Tuning an antibody Fv against a SnoaL-like domain-containing protein

Target, a SnoaL-like domain-containing protein from Pseudomonadota: MNSSSKELYTEQIRTYLAALERGDVGAICALFTPDAQIFSPFLGWMKPAPFFAKVNAASGKSTITPIDICVSATGAPRATGYFIYDWGLKDGSAVRFECVDVFEFDENAIIERMIIVYDTYPIRSTVGDKYA

Starting Fv: VH: QVQLVQSGAEVKKPGSSVKVSCKASGYTFTDYSISWVRQAPGQGLEWIGGIKLRYGTINYNAKFQGRVTITVDKSTTTAYMELSSLRSEDTAVYFCARSGLGYHSPPGQVWGQGTTVTVSS VL: DIQMTQSPSSLSASVGDRVTITCKASQSIYIALAWYQQKPGKAPKFLIYAARLLASGVPDRFSGSGSGTDFTLTISSLQPEDFATYFCQQSRGTSRTFGQGTKLEIK

Structure prediction before any mutation:
């Protein structure tokens, strides 16, 4: 059975969100090229391994509620995951925010770029130094 | 229609340089990568390098580092590969290929027609 | 660099045969594996990406499988137009490496 590239992008994003929810850094990083670039509003540009190590170190229990996955209207190798992140922190505090991750894929549908988009204003005071 | 059209055949002397062009059309040039691949007579495929246009990053096969330069002209949607200090073993057909996966056009790669470069005295 | 080793280097088969070509990576490449078909005098033709997905216009007698280090291209019922040389290519990370090729000849 053959699948289109947009179906594979959707599968990769669902796999990413599930792995992110359970904190499985190995499973997450397998979806990225080693030299991929991730933009985080708080951390700037980082490669996957150091980025997700920081996320894991800061995290307690989290819940991801997927809302939708959208593909590029222009047919570019780009898709988005839109979800609610109930991010539990190690200190027992938690934050809830809506997030859109923008994914760009290589020729084999491996993630080579991710831009994390969310409104930082509601969470700035709670989270600002949790990555220090 | 997605097309990659390469410059014509070249005959070069050892020690000189060659610059092969690859004109792209029919898609958003900056959303995909361009790779350069060569094939010597009777031999397999050898990756030379590529440019990821979305990010402006260039990667070369270490075998060619120092002798190859990949450039683009975004205004003409044209990629270039220049190989210097030519030797007889650089005699090959040089291909450009669009890399990356879009679903609006055929997924995967589209290849240029190839450019024969012959290095002889 | 990640080395790609194909087996066999050449083979002969008859129309209608099931043909299997393998490709082994020197380290894990996850699913970052493509297959190409090349006929003499032509540019390579993109067959399979992400180890298992058919490129546009490729007949469904072609299939790919594998993940990690061991990959297989299968032609379920060989046709006369499938006479060609087949290459795998890895794309994990910043470099690309082709296997040495498998020449498929029709008996």
């Amino acid at each position: 059975m053959n699948s289109s590239s947009k179906e594979l992008y959707t599968e990769q994003i669902r796999t990413y969100l599930a792995a992110l929810e359970r904190g499985d850094v190995g499973a997450i990083c397998a979806l990225f090229t080693p030299d991929a670039q991730i933009f985080s509003p708080f951390l700037g540009w980082m490669k996957p391994a150091p980025f997700f190590a920081k996320v894991n170190a800061a995290s307690g229990k989290s819940t991801i509620t997927p809302i939708d996955i959208c593909v590029s209207a222009t047919g570019a190798p780009r898709a988005t995951g839109y979800f609610i992140y109930d991010w539990g922190l190690k200190d027992g505090s938690a934050v809830r925010f809506e997030c859109v991750d923008v994914f760009e894929f290589d020729e084999n549908a491996i993630i080579e770029r991710m831009i994390i988009v969310y409104d930082t204003y509601p969470i700035r005071s709670t989270v600002g130094d949790k990555y220090a | 229609q997605v097309q990659l059209v390469q410059s014509g055949a070249e005959v070069k002397k050892p020690g000189s340089s060659v610059k092969v062009s690859c004109k792209a059309s029919g898609y958003t040039f900056t959303d995909y990568s361009i790779s350069w691949v060569r094939q010597a007579p009777g031999q397999g495929l050898e990756w030379i390098g590529g440019i990821k246009l979305r990010y402006g990053t260039i990667n070369y096969n270490a075998k060619f580092q120092g002798r190859v330069t990949i450039t683009v002209d975004k205004s003409t949607t044209t990629a270039y590969m220049e190989l210097s200090s030519l030797r007889s073993e650089d005699t090959a057909v040089y291909f450009c290929a669009r890399s990356g996966l879009g679903y609006h056009s055929p997924p995967g790669q589209v290849w240029g027609q190839g450019t024969t470069v012959t290095v002889s005295s | 660099d990640i080395q790609m080793t194909q087996s066999p280097s050449s083979l002969s088969a008859s129309v209608g045969d099931r043909v299997t070509i393998t490709c082994k990576a020197s380290q894990s490449i996850y699913i970052a594996l493509a297959w190409y078909q090349q006929k003499p005098g032509k540019a390579p033709k993109f067959l399979i990406y992400a180890a298992r997905l058919l490129a546009s216009g490729v007949p469904d007698r072609f299939s790919g499988s594998g993940s990690g280090t061991d990959f297989t291209l299968t032609i379920s019922s060989l046709q006369p137009e499938d006479f060609a040389t087949y290459f795998c290519q890895q794309s994990r990370g910043t470099s690309r490496t082709f296997g040495q090729g498998t020449k498929l000849e029709i008996k």

The site combined the target's N-terminal helix, loops around D35 and G75, and an acid-rich stretch from E104 to R113 that included the hydrophobic I110. Binder residues are marked HC (heavy chain) or LC (light chain), unmarked residues are the target's, and numbering is sequential along each chain. All structures and binding changes here were computed, and none was confirmed by measurement.

1. The first candidate combined LC A34→Y and LC R92→V. The alanine had grazed N108, while the arginine had hydrogen-bonded to the F32 backbone and rested on P34. Predicted binding was far weaker than for the starting design. The complex could not be modelled reliably, so crowding by the tyrosine and loss of the arginine's bond were only possible explanations.

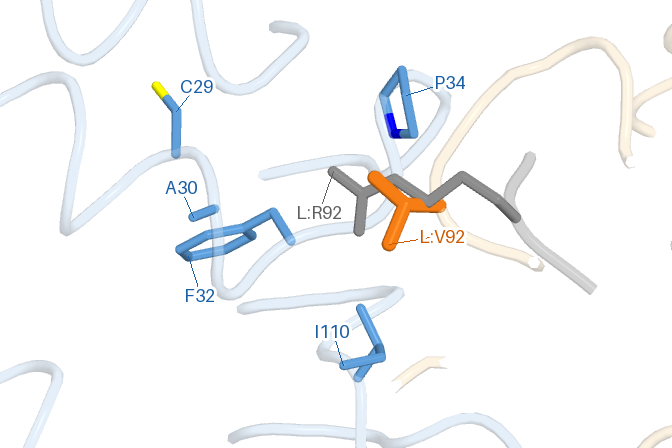
LC R92→V near F32 and P34, with the old side chain gray, the new one orange and target residues blue. Here and below, any dashes link polar atoms that lie close in one sampled model; the text counts only contacts that most of the models share.

2. HC Y103→T replaced a tyrosine that lay against K6, V71, S72 and G75 and hydrogen-bonded to the S72 and G75 backbones. Predicted binding hardly changed, and the starting design stayed. Threonine kept the G75 bond and touched Y9, while LC R52 lost its salt bridge to E11. The large ring was apparently dispensable.

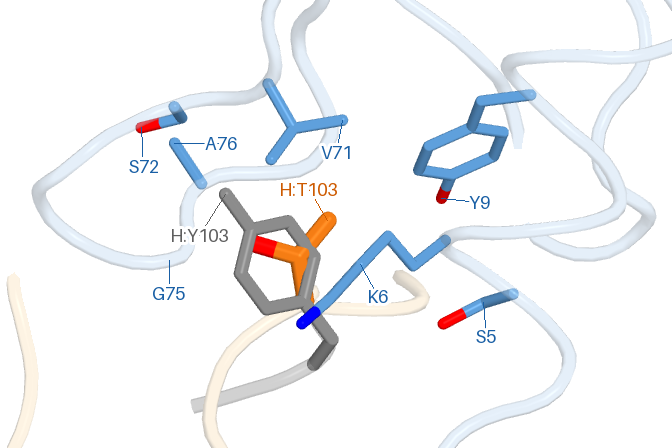
HC Y103→T beside K6, Y9, S72 and G75.

3. HC L101→F came with HC Y103→E. The leucine had contacted E107, N108 and A109 and bonded to Y9 through its backbone; the tyrosine had lain between K6 and the G75 loop. This candidate was a better predicted binder and became the running best. Phenylalanine settled on P77, while glutamate only brushed T74 and A76. LC Y30 left A30 and hydrogen-bonded to Q12, and LC I31 met L8. The new packing may have helped, but neither mutation could be credited alone.

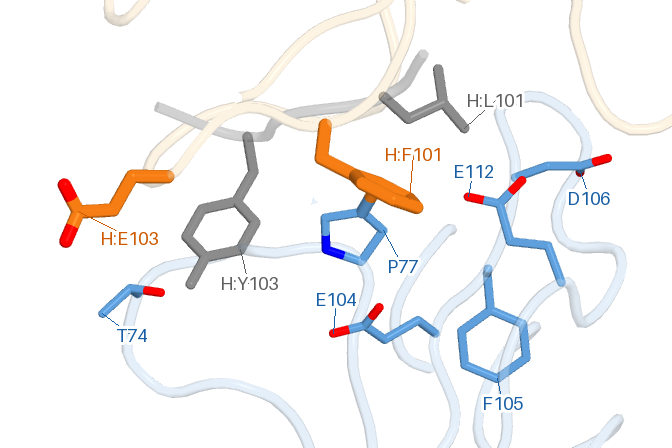
HC L101→F and HC Y103→E near T74 and P77, with the old binder laid onto the new pose.

4. HC F101→T and LC A32→L changed residues that sat against P77 and I110, respectively. The calculation strongly disfavored the pair and gave no dependable pose. Threonine may have covered the proline poorly, or leucine may have been too bulky beside I110.

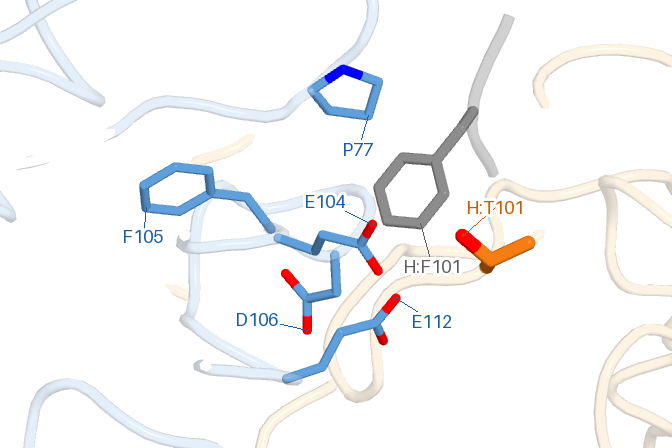
HC F101→T near P77 and D106, with the variant laid onto the earlier pose.

5. Next came HC R54→Y and LC L33→N. The arginine had sat near the similarly charged R78, and the leucine had just reached N108. The result was a much poorer predicted binder, with no trustworthy placement. Any relief of repulsion was perhaps outweighed by a poorly fitting ring or by asparagine unsettling the LC loop.

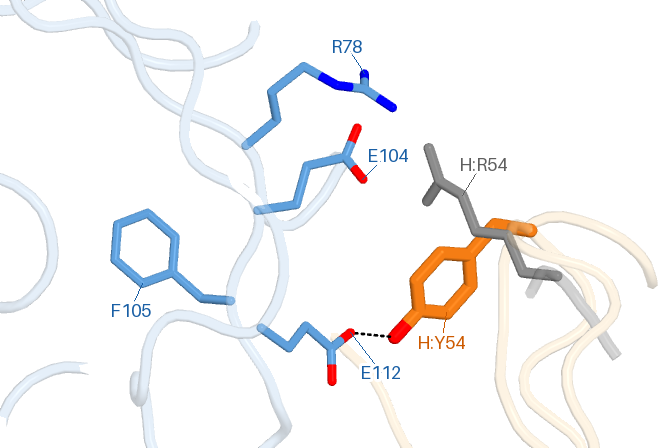
HC R54→Y near R78, E104 and E112.

6. HC P107→N, at a position without steady target contact, was paired with LC Y30→N. The tyrosine had hydrogen-bonded to Q12 and leaned on Q12, L31 and I110. Predicted binding was weaker. LC N30 kept I110 and bonded to the A30 backbone but lost Q12 and L31, and LC A32 came away from I110. Reduced packing was a plausible cause, although removing proline could also have loosened the HC loop.

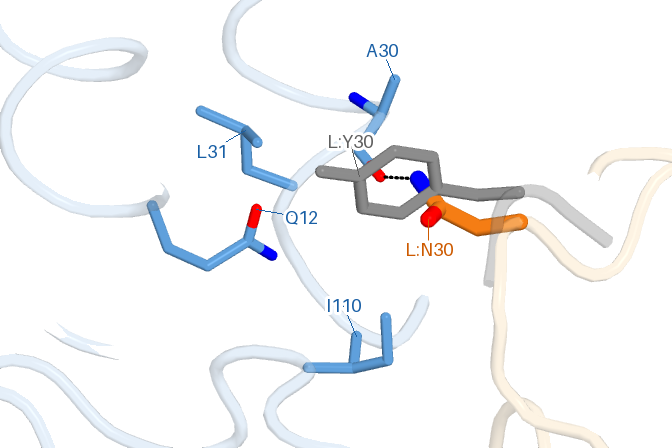
LC Y30→N among Q12, A30, L31 and I110.

7. HC S105→G and LC L54→I altered two residues with no lasting hold on the target. The calculation showed no clear preference, so the running best stayed. Glycine made no steady contact, isoleucine reached N2, and HC F101 added E107. These extra contacts seemed to be worth little.

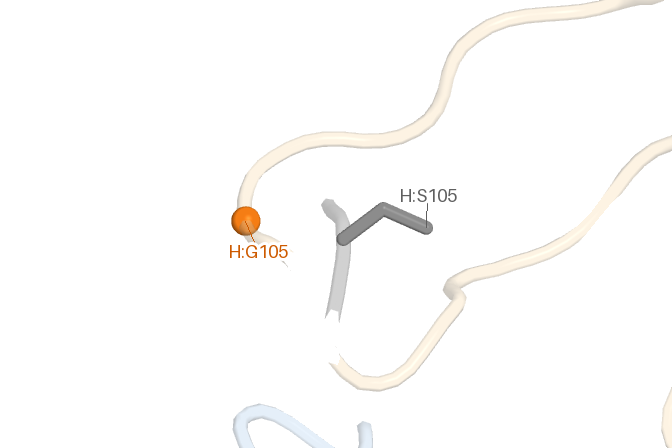
HC S105→G, with no target residue close enough to draw.

8. LC R52→S and LC G93→Y replaced residues that only skimmed L8 and P34, respectively. Together they were expected to hurt badly. Tyrosine rested on P34, but serine had no steady partner. Hydrogen bonds from HC Y55 to E112 and from LC R92 to the A30 backbone disappeared, as did the contact of LC T94 with D35. A ring in place of flexible glycine may have displaced its neighbors.

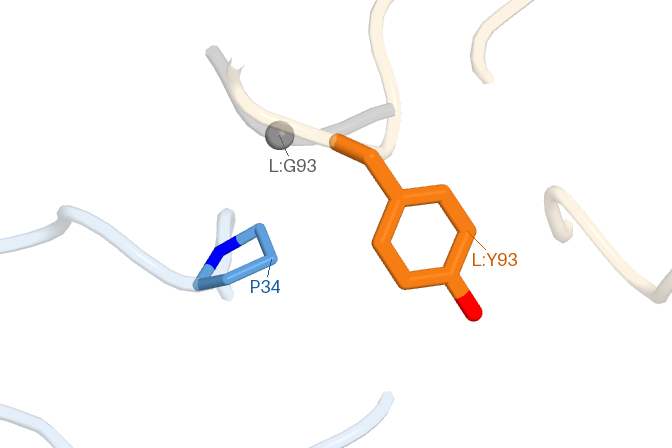
LC G93→Y beside P34.

9. HC Y55→L was tried with HC F101→K. The tyrosine had hydrogen-bonded to E104 and E112 and lain against E112 and R113; the phenylalanine had covered P77. Predicted binding was about level, and neither mutation was kept. Leucine retained the packing and bonded to Q37 through its backbone. Lysine touched P77 and D106, bonded to the F105 backbone and formed a salt bridge with E112, while HC K52 gained one with D35. The lost tyrosine bonds and a new approach of HC R54 to the positive R113 may have offset these gains.

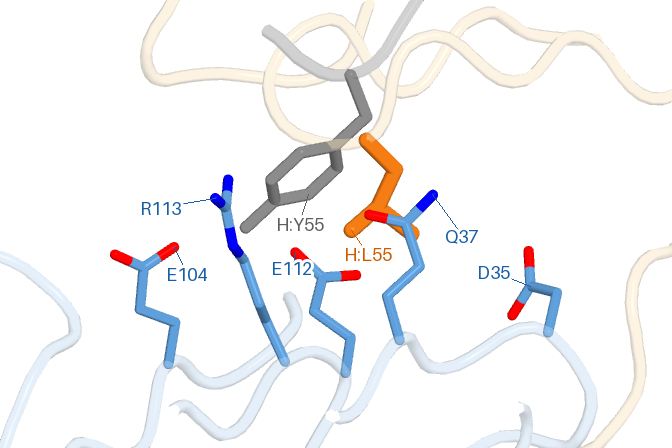
HC Y55→L near Q37, E104, E112 and R113.

10. HC H104→T changed a residue with no stable target partner, and LC Y30→D removed the ring lying against Q12, L31 and I110. This candidate was expected to be a far weaker binder, and its pose was uncertain. A charge beside hydrophobic L31 and I110 seemed the likelier problem, though the pairing left that open.

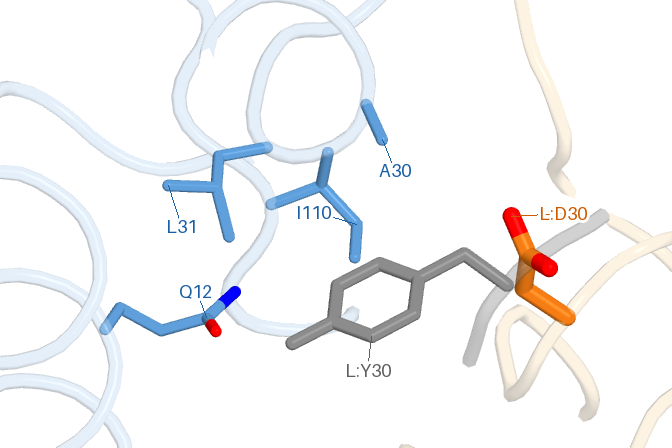
LC Y30→D near Q12, L31 and I110.

11. HC Y55→L returned, now with LC A50→R. The tyrosine had bonded to E104 and E112, and the alanine had touched N108 and bonded to it through its backbone. Predicted binding was stronger, making this the running best. In a shifted pose, arginine lay along L8 and hydrogen-bonded to S5 and the E107 backbone. Leucine contacted D35 and E112, its backbone bonding to Q37. HC K52 moved its salt bridge from E112 to D35, HC T57 also bonded to D35, and LC Y30 lost Q12. The arginine's reach and the new grip on D35 plausibly outweighed the losses.

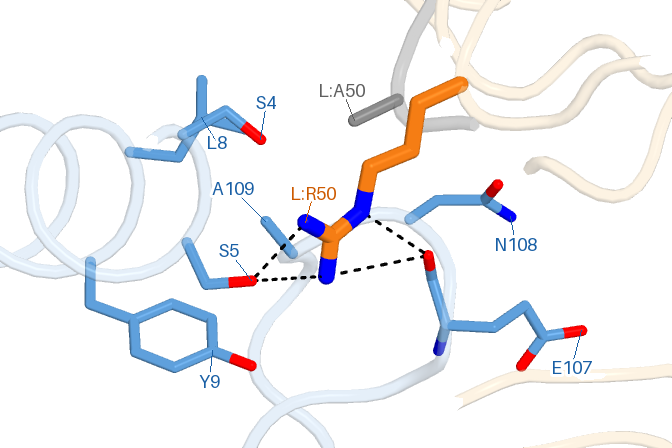
LC A50→R among S5, L8, E107 and N108.

12. HC G100→A accompanied the reversal LC R50→A. The glycine had grazed E107, while the arginine had spanned S5, L8 and E107. The calculation disfavored this candidate. HC A100 held no steady contact, LC A50 returned to N108, and HC T57 let go of D35, although HC K52 regained E112 and LC Y30 regained Q12. This suggested that the arginine mattered, without excluding a cost from replacing glycine.

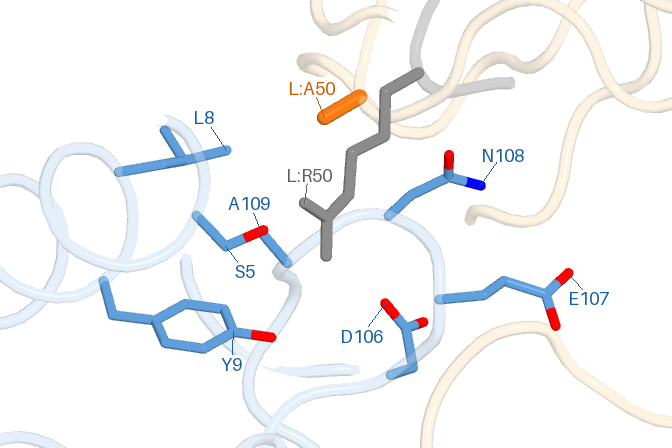
LC R50→A near S5, L8, E107 and N108.

13. LC R96→Y alone replaced an arginine that had formed a salt bridge with E107 at the start but by now hardly reached it. The mutation was expected to help and joined the running best. Tyrosine itself made no steady target contact. Elsewhere, HC K52 regained E112, HC L55 met R113 and LC R92 bonded to the F32 backbone, while LC S91 lost a backbone bond to N108 and LC T94 left P34 and D35. The benefit was probably indirect, perhaps through how the loops sat together.

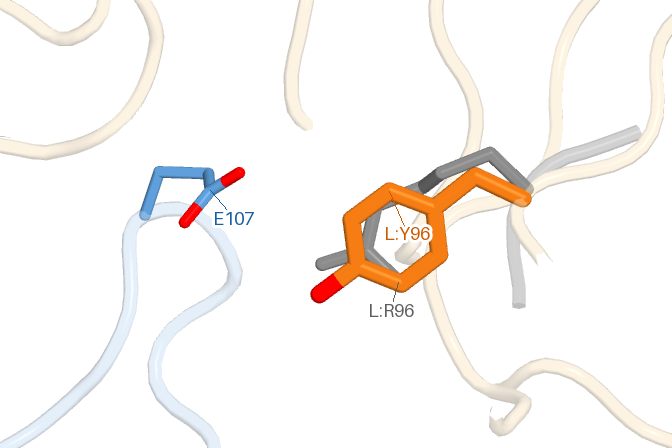
LC R96→Y near E107.

14. HC T57→G was combined with HC E103→L. The threonine had touched and hydrogen-bonded to D35, and the glutamate by now bonded to T74 and rested on A76. Predicted binding was much weaker. Glycine lost D35, leucine only brushed P77, E104, F105 and E112, and HC R54 lost its backbone bond to R113. Removing either polar anchor could have explained the drop.

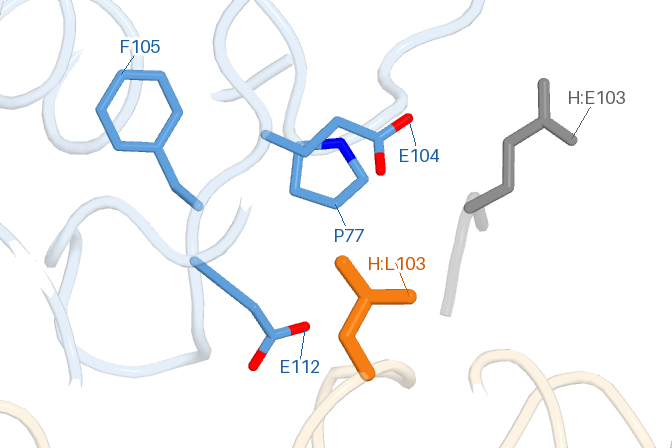
HC E103→L near P77, E104 and E112, with the old binder laid onto the new pose.

15. LC Y30→D was tested by itself, with the tyrosine now resting only on I110. It gave a far poorer predicted binder that could not be placed reliably. Aspartate alone was therefore enough in this background, probably because a short, charged side chain suited neither I110 nor the acidic surface nearby.

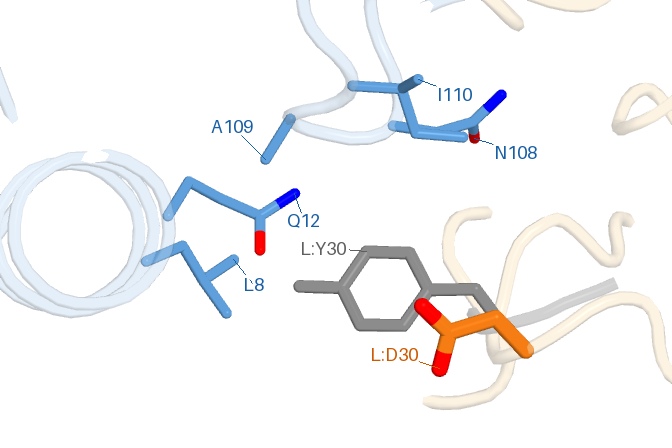
LC Y30→D near L8, Q12 and I110, with the variant laid onto the earlier pose.

The best design overall was candidate 13, a far better predicted binder than the start, with a confidently modelled interface. It carried HC Y55→L, HC L101→F, HC Y103→E, LC A50→R and LC R96→Y.

Final Fv: VH: QVQLVQSGAEVKKPGSSVKVSCKASGYTFTDYSISWVRQAPGQGLEWIGGIKLRLGTINYNAKFQGRVTITVDKSTTTAYMELSSLRSEDTAVYFCARSGFGEHSPPGQVWGQGTTVTVSS VL: DIQMTQSPSSLSASVGDRVTITCKASQSIYIALAWYQQKPGKAPKFLIYRARLLASGVPDRFSGSGSGTDFTLTISSLQPEDFATYFCQQSRGTSYTFGQGTKLEIK

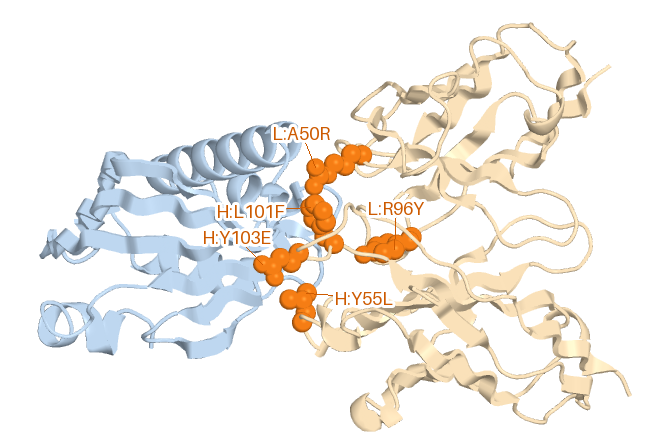
The whole final complex, with the target pale blue, the binder pale orange and side chains that differ from the start as orange spheres.

The predictions favored polar partners for the target's acids: HC K52 bridging D35 and E112, with HC T57 and HC N59 hydrogen-bonding to D35. They favored designs with aromatic rings at LC 30 against I110 and at HC 101 against P77, leucine at HC 55 across E112 and R113, and a polar HC 103 by the T74 loop. A long hydrogen-bond donor at LC 50 linked S5 to E107, LC R92 held the A30 and F32 backbones, and tyrosine was preferred to arginine at LC 96, the only gain traced to a single mutation.

The clearest thing to avoid was aspartate at LC 30. Paired mutations also argued, less directly, against added bulk at LC 32, LC 34 or LC 93, and against stripping the polar groups from HC 57 and HC 103.